A nanobody against the glycine cleavage system H protein

The target was a bacterial H protein, the small lipoyl-carrying component of the glycine cleavage system.

Its sequence was: MSQTRFTEDHEWIKTEGDGPATVGITPYAAEQLGDVVFVELPEVGKSFKKGDEIAVVESVKAASEIYAPVSGKVVEVNGALEDAPGKVNEDAHGAGWFFKLEVADASELDALMDEAAYQKHVD

The starting nanobody was: DVQLVESGGGLVQAGGSLRLSCAASGFTFSDTSMYWGRQAPGKGREWVSGIFSGTGSTAYASSVKGRFTISRDNAKNTLYLQMNNLKPEDTALYYCVKRLGTGGRFPQPIDDFYYWGQGTQVTVSS

Here is the predicted structure of the unmutated complex.
Amino acid sequence: MSQTRFTEDHEWIKTEGDGPATVGITPYAAEQLGDVVFVELPEVGKSFKKGDEIAVVESVKAASEIYAPVSGKVVEVNGALEDAPGKVNEDAHGAGWFFKLEVADASELDALMDEAAYQKHVD
Amino acid sequence: DVQLVESGGGLVQAGGSLRLSCAASGFTFSDTSMYWGRQAPGKGREWVSGIFSGTGSTAYASSVKGRFTISRDNAKNTLYLQMNNLKPEDTALYYCVKRLGTGGRFPQPIDDFYYWGQGTQVTVSS
């Protein structure tokens, strides 16, 4: 069963059964940044705690830190963003994904917003 | 008073190596994510490598991955870039870069996100 949760900092995390979770930024965040020109992705194999800085996203006019939505180990990064960072704007929940985490503590997902709560957060 | 002083640049033959240093002062270095950027003649600024303050996680542009190594010595407030197997296309002014943003405001204007040093010239001859 797949489920998507959201942070106040505009990260989304999608879980599908027992596999690794996929993380990216929302269409709202991509719109606020403008045309994304660069994404700094984490090193595969590194572990992060919830709230740690884990990536950076940069547009022509703006930038932001990306924080780990839950504690986990990075198992994959989206290498396509090196050549095509605009995928973040074009398909934020799909081809614009950032990295995948092996989740260390699944209970941390329960503290995140569902889609309805996130929509209220961004208006 | 933030200061970033780069050194270690110079003229080197293709295939050679250089180690850049950045002496940092005026802020808590160990709490700050640091980067190397570069600007080749006639081109815009390019991100090269970064190292996070918390985890020490490193990242590299694809053009330098496997050849360059970023590191830091928090006791000496110094950032390093070991550059191996240099190519003529690595010729650029190399900048030590400090993160300014602390989060909270999304998104941050690009001019408020990074503080750039003076740069050290690296020239790779063929």

The site centred on the target's strands around Phe38, Glu40, Val56 and Glu65, with the loop through Lys61 and the helix bearing Gln32 alongside. Residues are numbered sequentially along each chain, not by an antibody scheme. Every structure and outcome here was computed, and none was checked by experiment. Each design was made from the best so far, which I call the baseline.

We begin with p.Phe106Leu, a predicted regression from the baseline. In the binder's CDR3, Phe106 had nestled against the target's His10, Ala29, Gln32, Leu33 and Ser64. With leucine, the complex could not be modelled reliably. Leucine is hydrophobic too, so this patch probably wanted the breadth of a ring.

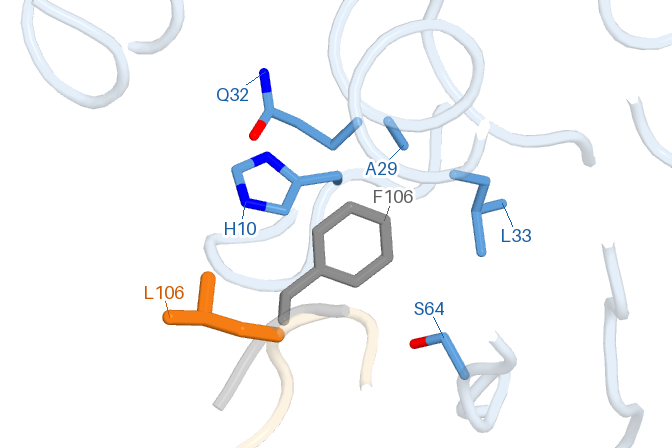
The site of p.Phe106Leu with target His10, Ala29, Gln32, Leu33 and Ser64, showing the old side chain in gray, the new in orange and the target's residues in blue. The close-ups each come from a single predicted structure, whose polar contacts are dashed; the text counts only contacts that most of the models share.

The predicted affinity of p.Arg99Thr came out behind the baseline. The binder's Arg99, also in CDR3, had formed salt bridges with target Glu53 and Glu65, and the variant had no dependable placement. Threonine was plausibly too short to reach either carboxylate.

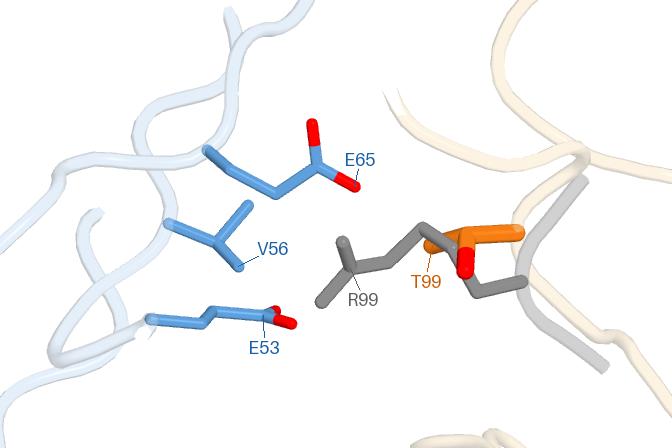
The site of p.Arg99Thr with target Glu53, Val56 and Glu65.

Relative to the baseline, p.Tyr35Arg + p.Arg99Lys seemed in the prediction to favor complex formation strongly. The binder's Tyr35, in CDR1, had only grazed the target, whereas arginine lay against target Phe38 and paired with Glu40 and Glu58. Lys99 kept the salt bridges to Glu53 and Glu65 and added packing on Val56, while the binder's Ala59 lost touch with Glu40. Extra positive charge would suit this acidic face, although the comparison could not divide the credit. Both mutations entered the baseline.

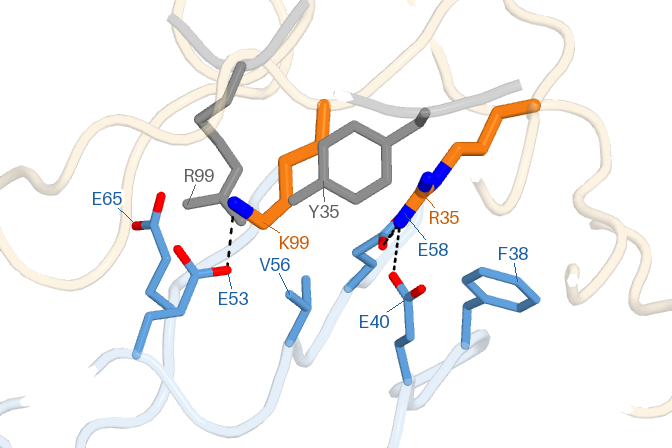
The sites of p.Tyr35Arg + p.Arg99Lys with target Phe38, Glu40, Glu53, Val56, Glu58 and Glu65.

Next came p.Ile51Leu + p.Gly103Val, a large predicted regression. The binder's Ile51, in CDR2, had just brushed target Phe38, and its Gly103, in CDR3, had skimmed Glu65 and Tyr67. No trustworthy complex emerged, and such faint contacts did not explain why. Perhaps the loop needed glycine's flexibility, but either mutation could have been responsible.

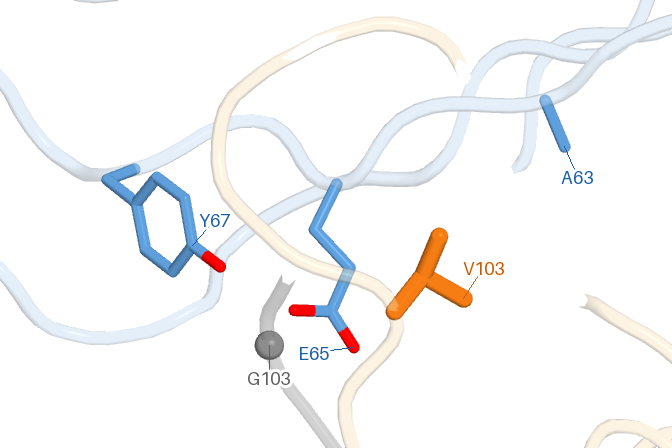
The site of p.Gly103Val with target Ala63, Glu65 and Tyr67.

For p.Gln108Val, computed affinity came out about even with the baseline. This CDR3 position held a backbone-to-backbone hydrogen bond with target Ala63, which valine preserved, and the binder's Thr102 gained a backbone hydrogen bond to Glu65. A contact made by the main chain can survive a change of side chain, which likely explained the tolerance. The baseline kept glutamine.

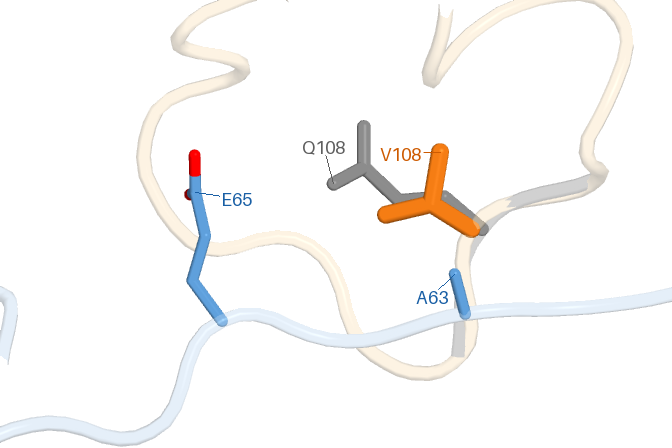
The site of p.Gln108Val with target Ala63 and Glu65.

The pair p.Ile51Leu + p.Thr58Ile was predicted to disfavor complex formation. In CDR2, position 51 traded a faint touch on target Phe38 for one on Glu40, and position 58 had no lasting contact before or after. Elsewhere, the binder's Trp47, Ala59 and Lys65 gained contacts with target Glu58, Glu40 and Glu82, respectively. The contacts therefore left this setback unexplained.

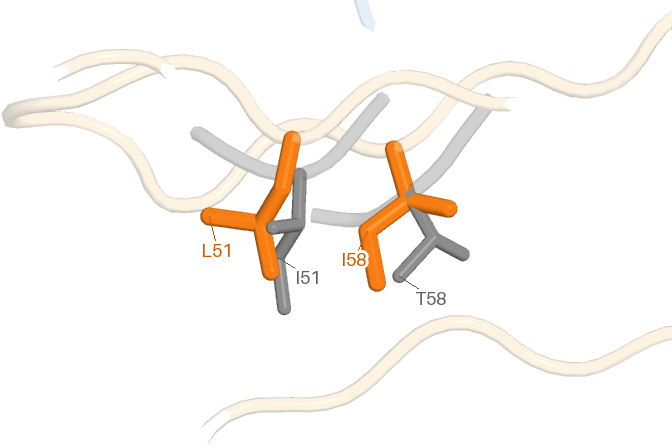
The sites of p.Ile51Leu + p.Thr58Ile, with the old binder laid onto the new pose and no target residue near enough to draw.

With p.Gly50Met + p.Phe106Gln, the prediction was a step back from the baseline. In CDR2, Gly50 had hardly met target Phe38, and methionine now rested on Glu40. Gln106, however, gave up the ring's broad packing and only grazed Ser64. That echoed the leucine result, though the methionine may also have contributed.

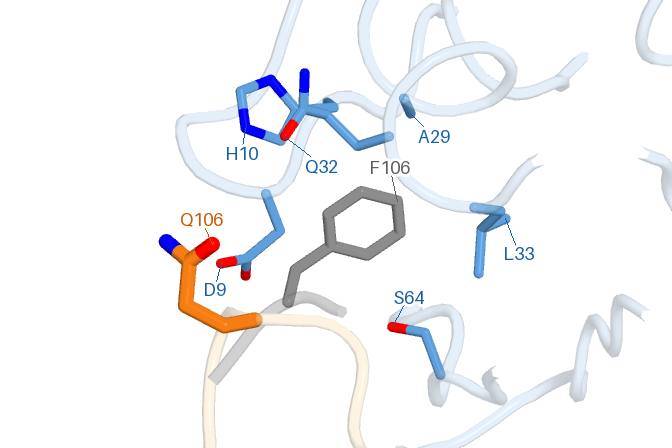
The site of p.Phe106Gln with target Asp9, His10, Ala29, Gln32, Leu33 and Ser64.

The expected affinity of p.Arg35Tyr + p.Phe52Asn fell far behind the baseline. These mutations removed the binder's salt bridges to target Glu40 and Glu58, along with a CDR2 ring that had covered Phe38, Val39, Glu40 and Glu82. The variant's position on the target was uncertain. Losing charge pairing and nonpolar packing together was a plausible cause.

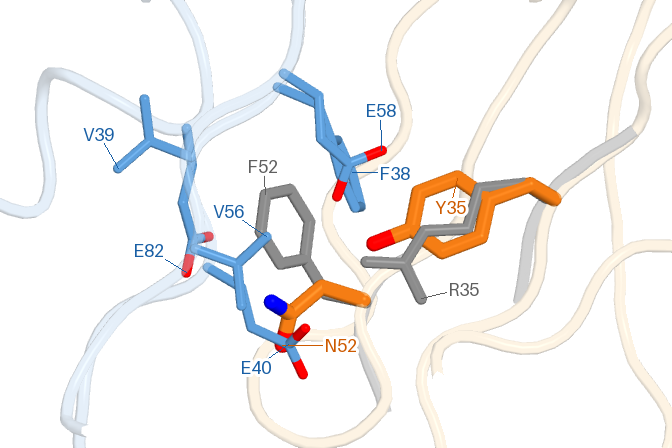
The p.Arg35Tyr + p.Phe52Asn variant laid onto the earlier pose, with target Phe38, Val39, Glu40, Val56, Glu58 and Glu82.

Modelling suggested that p.Ser57Leu + p.Gly103Leu strongly disfavored the complex. The binder's Ser57, in CDR2, had hydrogen-bonded to target Glu82, which a leucine side chain cannot do, and Gly103 again gave way to something bulkier near Glu65 and Tyr67. No reliable arrangement was found. Glycine's role remained a suspicion, since it was never replaced alone.

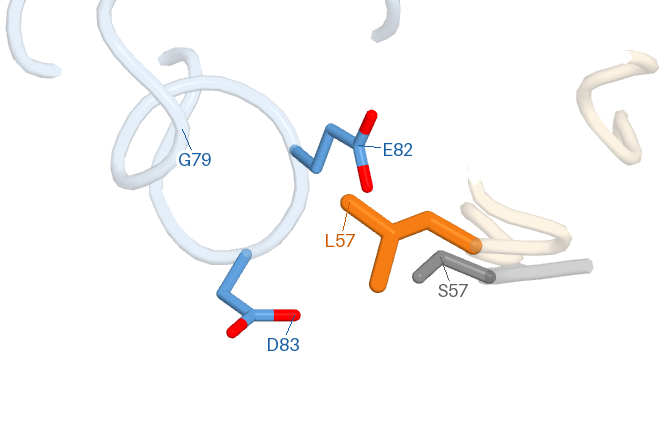
The site of p.Ser57Leu, with the variant laid onto the earlier pose beside target Gly79, Glu82 and Asp83.

Then came p.Thr55Ser + p.Lys99Gln, a predicted improvement on the baseline. In CDR2, Thr55 had hydrogen-bonded to target Glu82, whereas serine sat against Phe48. Gln99 replaced lysine's salt bridges with a hydrogen bond to Glu53. The contacts did not readily explain the gain, but they suggested that, with Arg35 present, a long polar side chain could serve at 99 without a charge. Both mutations were carried forward.

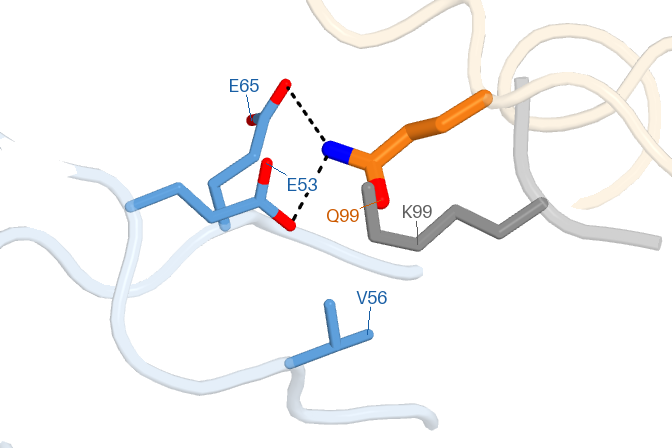
The site of p.Lys99Gln with target Glu53, Val56 and Glu65.

The computed affinity of p.Phe113Lys came out far behind this baseline. The binder's Phe113, in CDR3, had lain across target Val56, Ala63, Ser64 and Glu65, and with lysine the model found no convincing fit. Even beside a glutamate, a positive charge apparently could not replace a ring covering nonpolar surface.

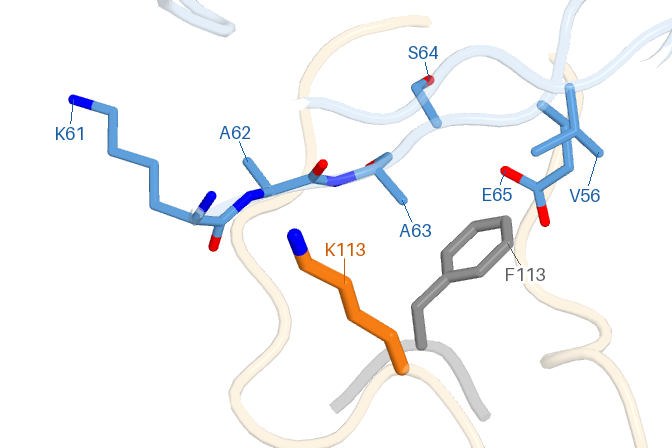
The p.Phe113Lys variant laid onto the earlier pose, with target Val56, Lys61, Ala62, Ala63, Ser64 and Glu65.

On its own, p.Arg35Tyr was predicted to disfavor complex formation. In this baseline the binder's Arg35 paired with target Glu40 and Glu53. Tyrosine made only glancing contact with those residues and Val56, although the binder's Ala59 regained its packing on Glu40. This design isolated the arginine's contribution, which most likely came from its salt bridges.

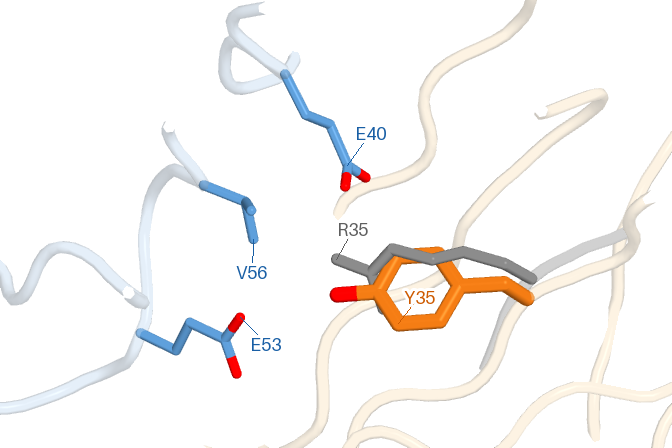
The site of p.Arg35Tyr with target Glu40, Glu53 and Val56.

The design p.Ser55Tyr + p.Tyr114Asn brought a large predicted regression. The binder's Ser55 had touched target Phe48, while its Tyr114, in CDR3, had both leaned on and hydrogen-bonded to Glu58. The variant could not be placed with confidence. Crowding at 55, lost reach at 114, or both might have accounted for it.

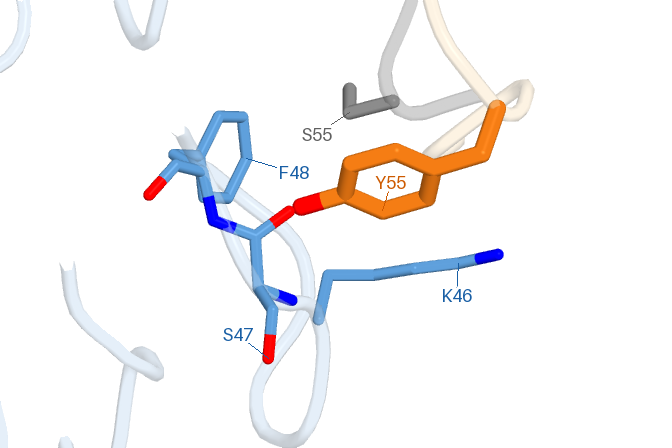
The site of p.Ser55Tyr, with the variant laid onto the earlier pose beside target Lys46, Ser47 and Phe48.

For p.Ser55Gln + p.Ile110Asp, predicted affinity came out far behind the baseline. The binder's Ile110, in CDR3, had packed against target Glu58, Lys61 and Ala62, with a backbone hydrogen bond to Lys61. Again the modelled complex was unreliable. Aspartate would remove nonpolar surface and bring negative charge near Glu58, but the larger residue at 55, by target Phe48, might have shared the blame.

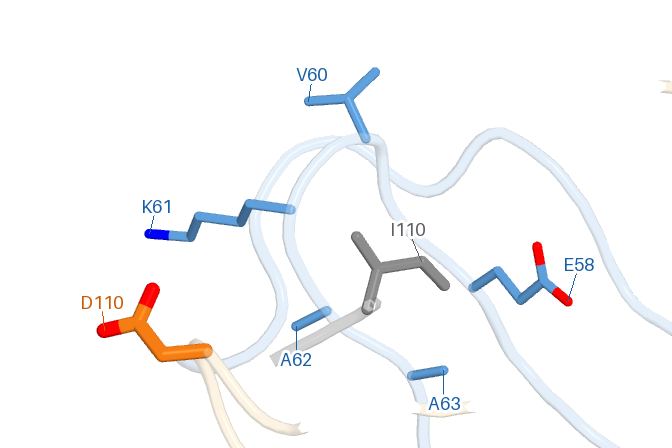
The site of p.Ile110Asp, with the variant laid onto the earlier pose beside target Glu58, Val60, Lys61, Ala62 and Ala63.

Relative to the baseline, p.Phe52Tyr seemed in the prediction to favor complex formation. The binder's Phe52 had been resting on target Glu40 and the stretch from Glu53 to Val56. The pose shifted, and tyrosine lay against Phe38, Val39 and Glu82, hydrogen-bonding to the Val39 backbone. The binder's Ser33 switched its hydrogen bond from Glu53 to Glu40 and, with Arg35, gained packing on Phe38. Its Trp47 left Glu40, and its Ser55 left Phe48. The added hydroxyl probably helped anchor this arrangement, and the mutation was kept.

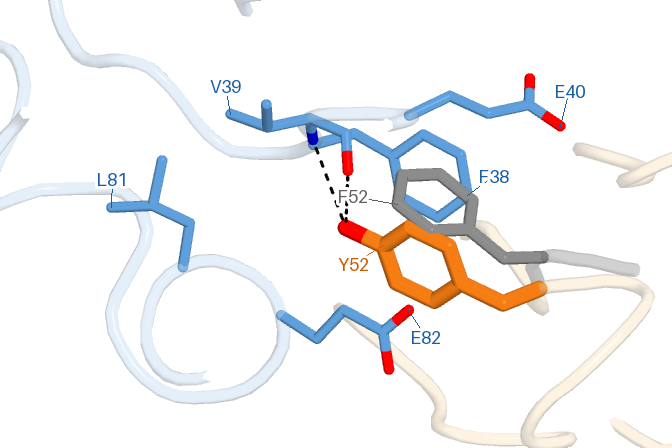
The site of p.Phe52Tyr, with the old binder laid onto the new pose beside target Phe38, Val39, Glu40, Leu81 and Glu82.

That design was the best overall. It carried p.Tyr35Arg + p.Phe52Tyr + p.Thr55Ser + p.Arg99Gln and was predicted to bind far better than the start, through a confidently modelled interface.

Its sequence was: DVQLVESGGGLVQAGGSLRLSCAASGFTFSDTSMRWGRQAPGKGREWVSGIYSGSGSTAYASSVKGRFTISRDNAKNTLYLQMNNLKPEDTALYYCVKQLGTGGRFPQPIDDFYYWGQGTQVTVSS

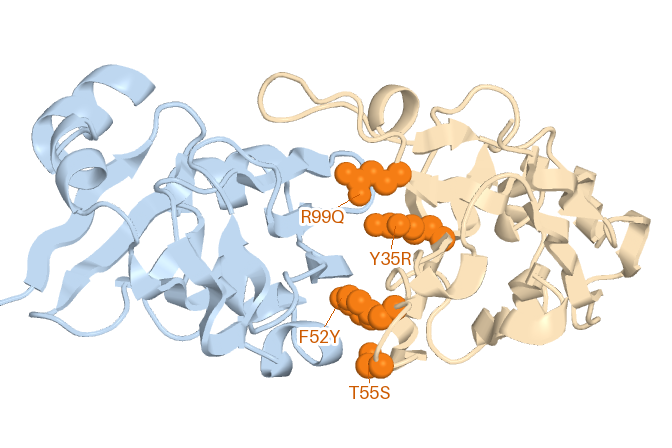
The whole final complex, with the target in pale blue, the binder in pale orange and the side chains that differ from the start as orange spheres.

So what did this target want? The predictions favored arginine at binder position 35, facing target Glu40 and Glu58, and tyrosine at 52, offering a ring to Phe38 and a hydrogen bond to the Val39 backbone. They favored phenylalanine at 106, by Leu33, and at 113, over Val56. Framework Trp47, never varied, also lay on Phe38, while the binder's Gln108 and Ile110 paired backbones with target Ala63 and Lys61.

With less certainty, because the evidence came mostly from paired mutations, they favored a long polar residue at 99 near Glu53, small hydroxyl residues at 55 and 57 near Glu82, glycine at 103, a nonpolar residue at 110 and tyrosine at 114. The things to avoid were stripping away those aromatic rings, shortening 99, adding bulk at 55 or 103, placing an acid near Glu58, and assuming that an acidic target would welcome positive charge everywhere.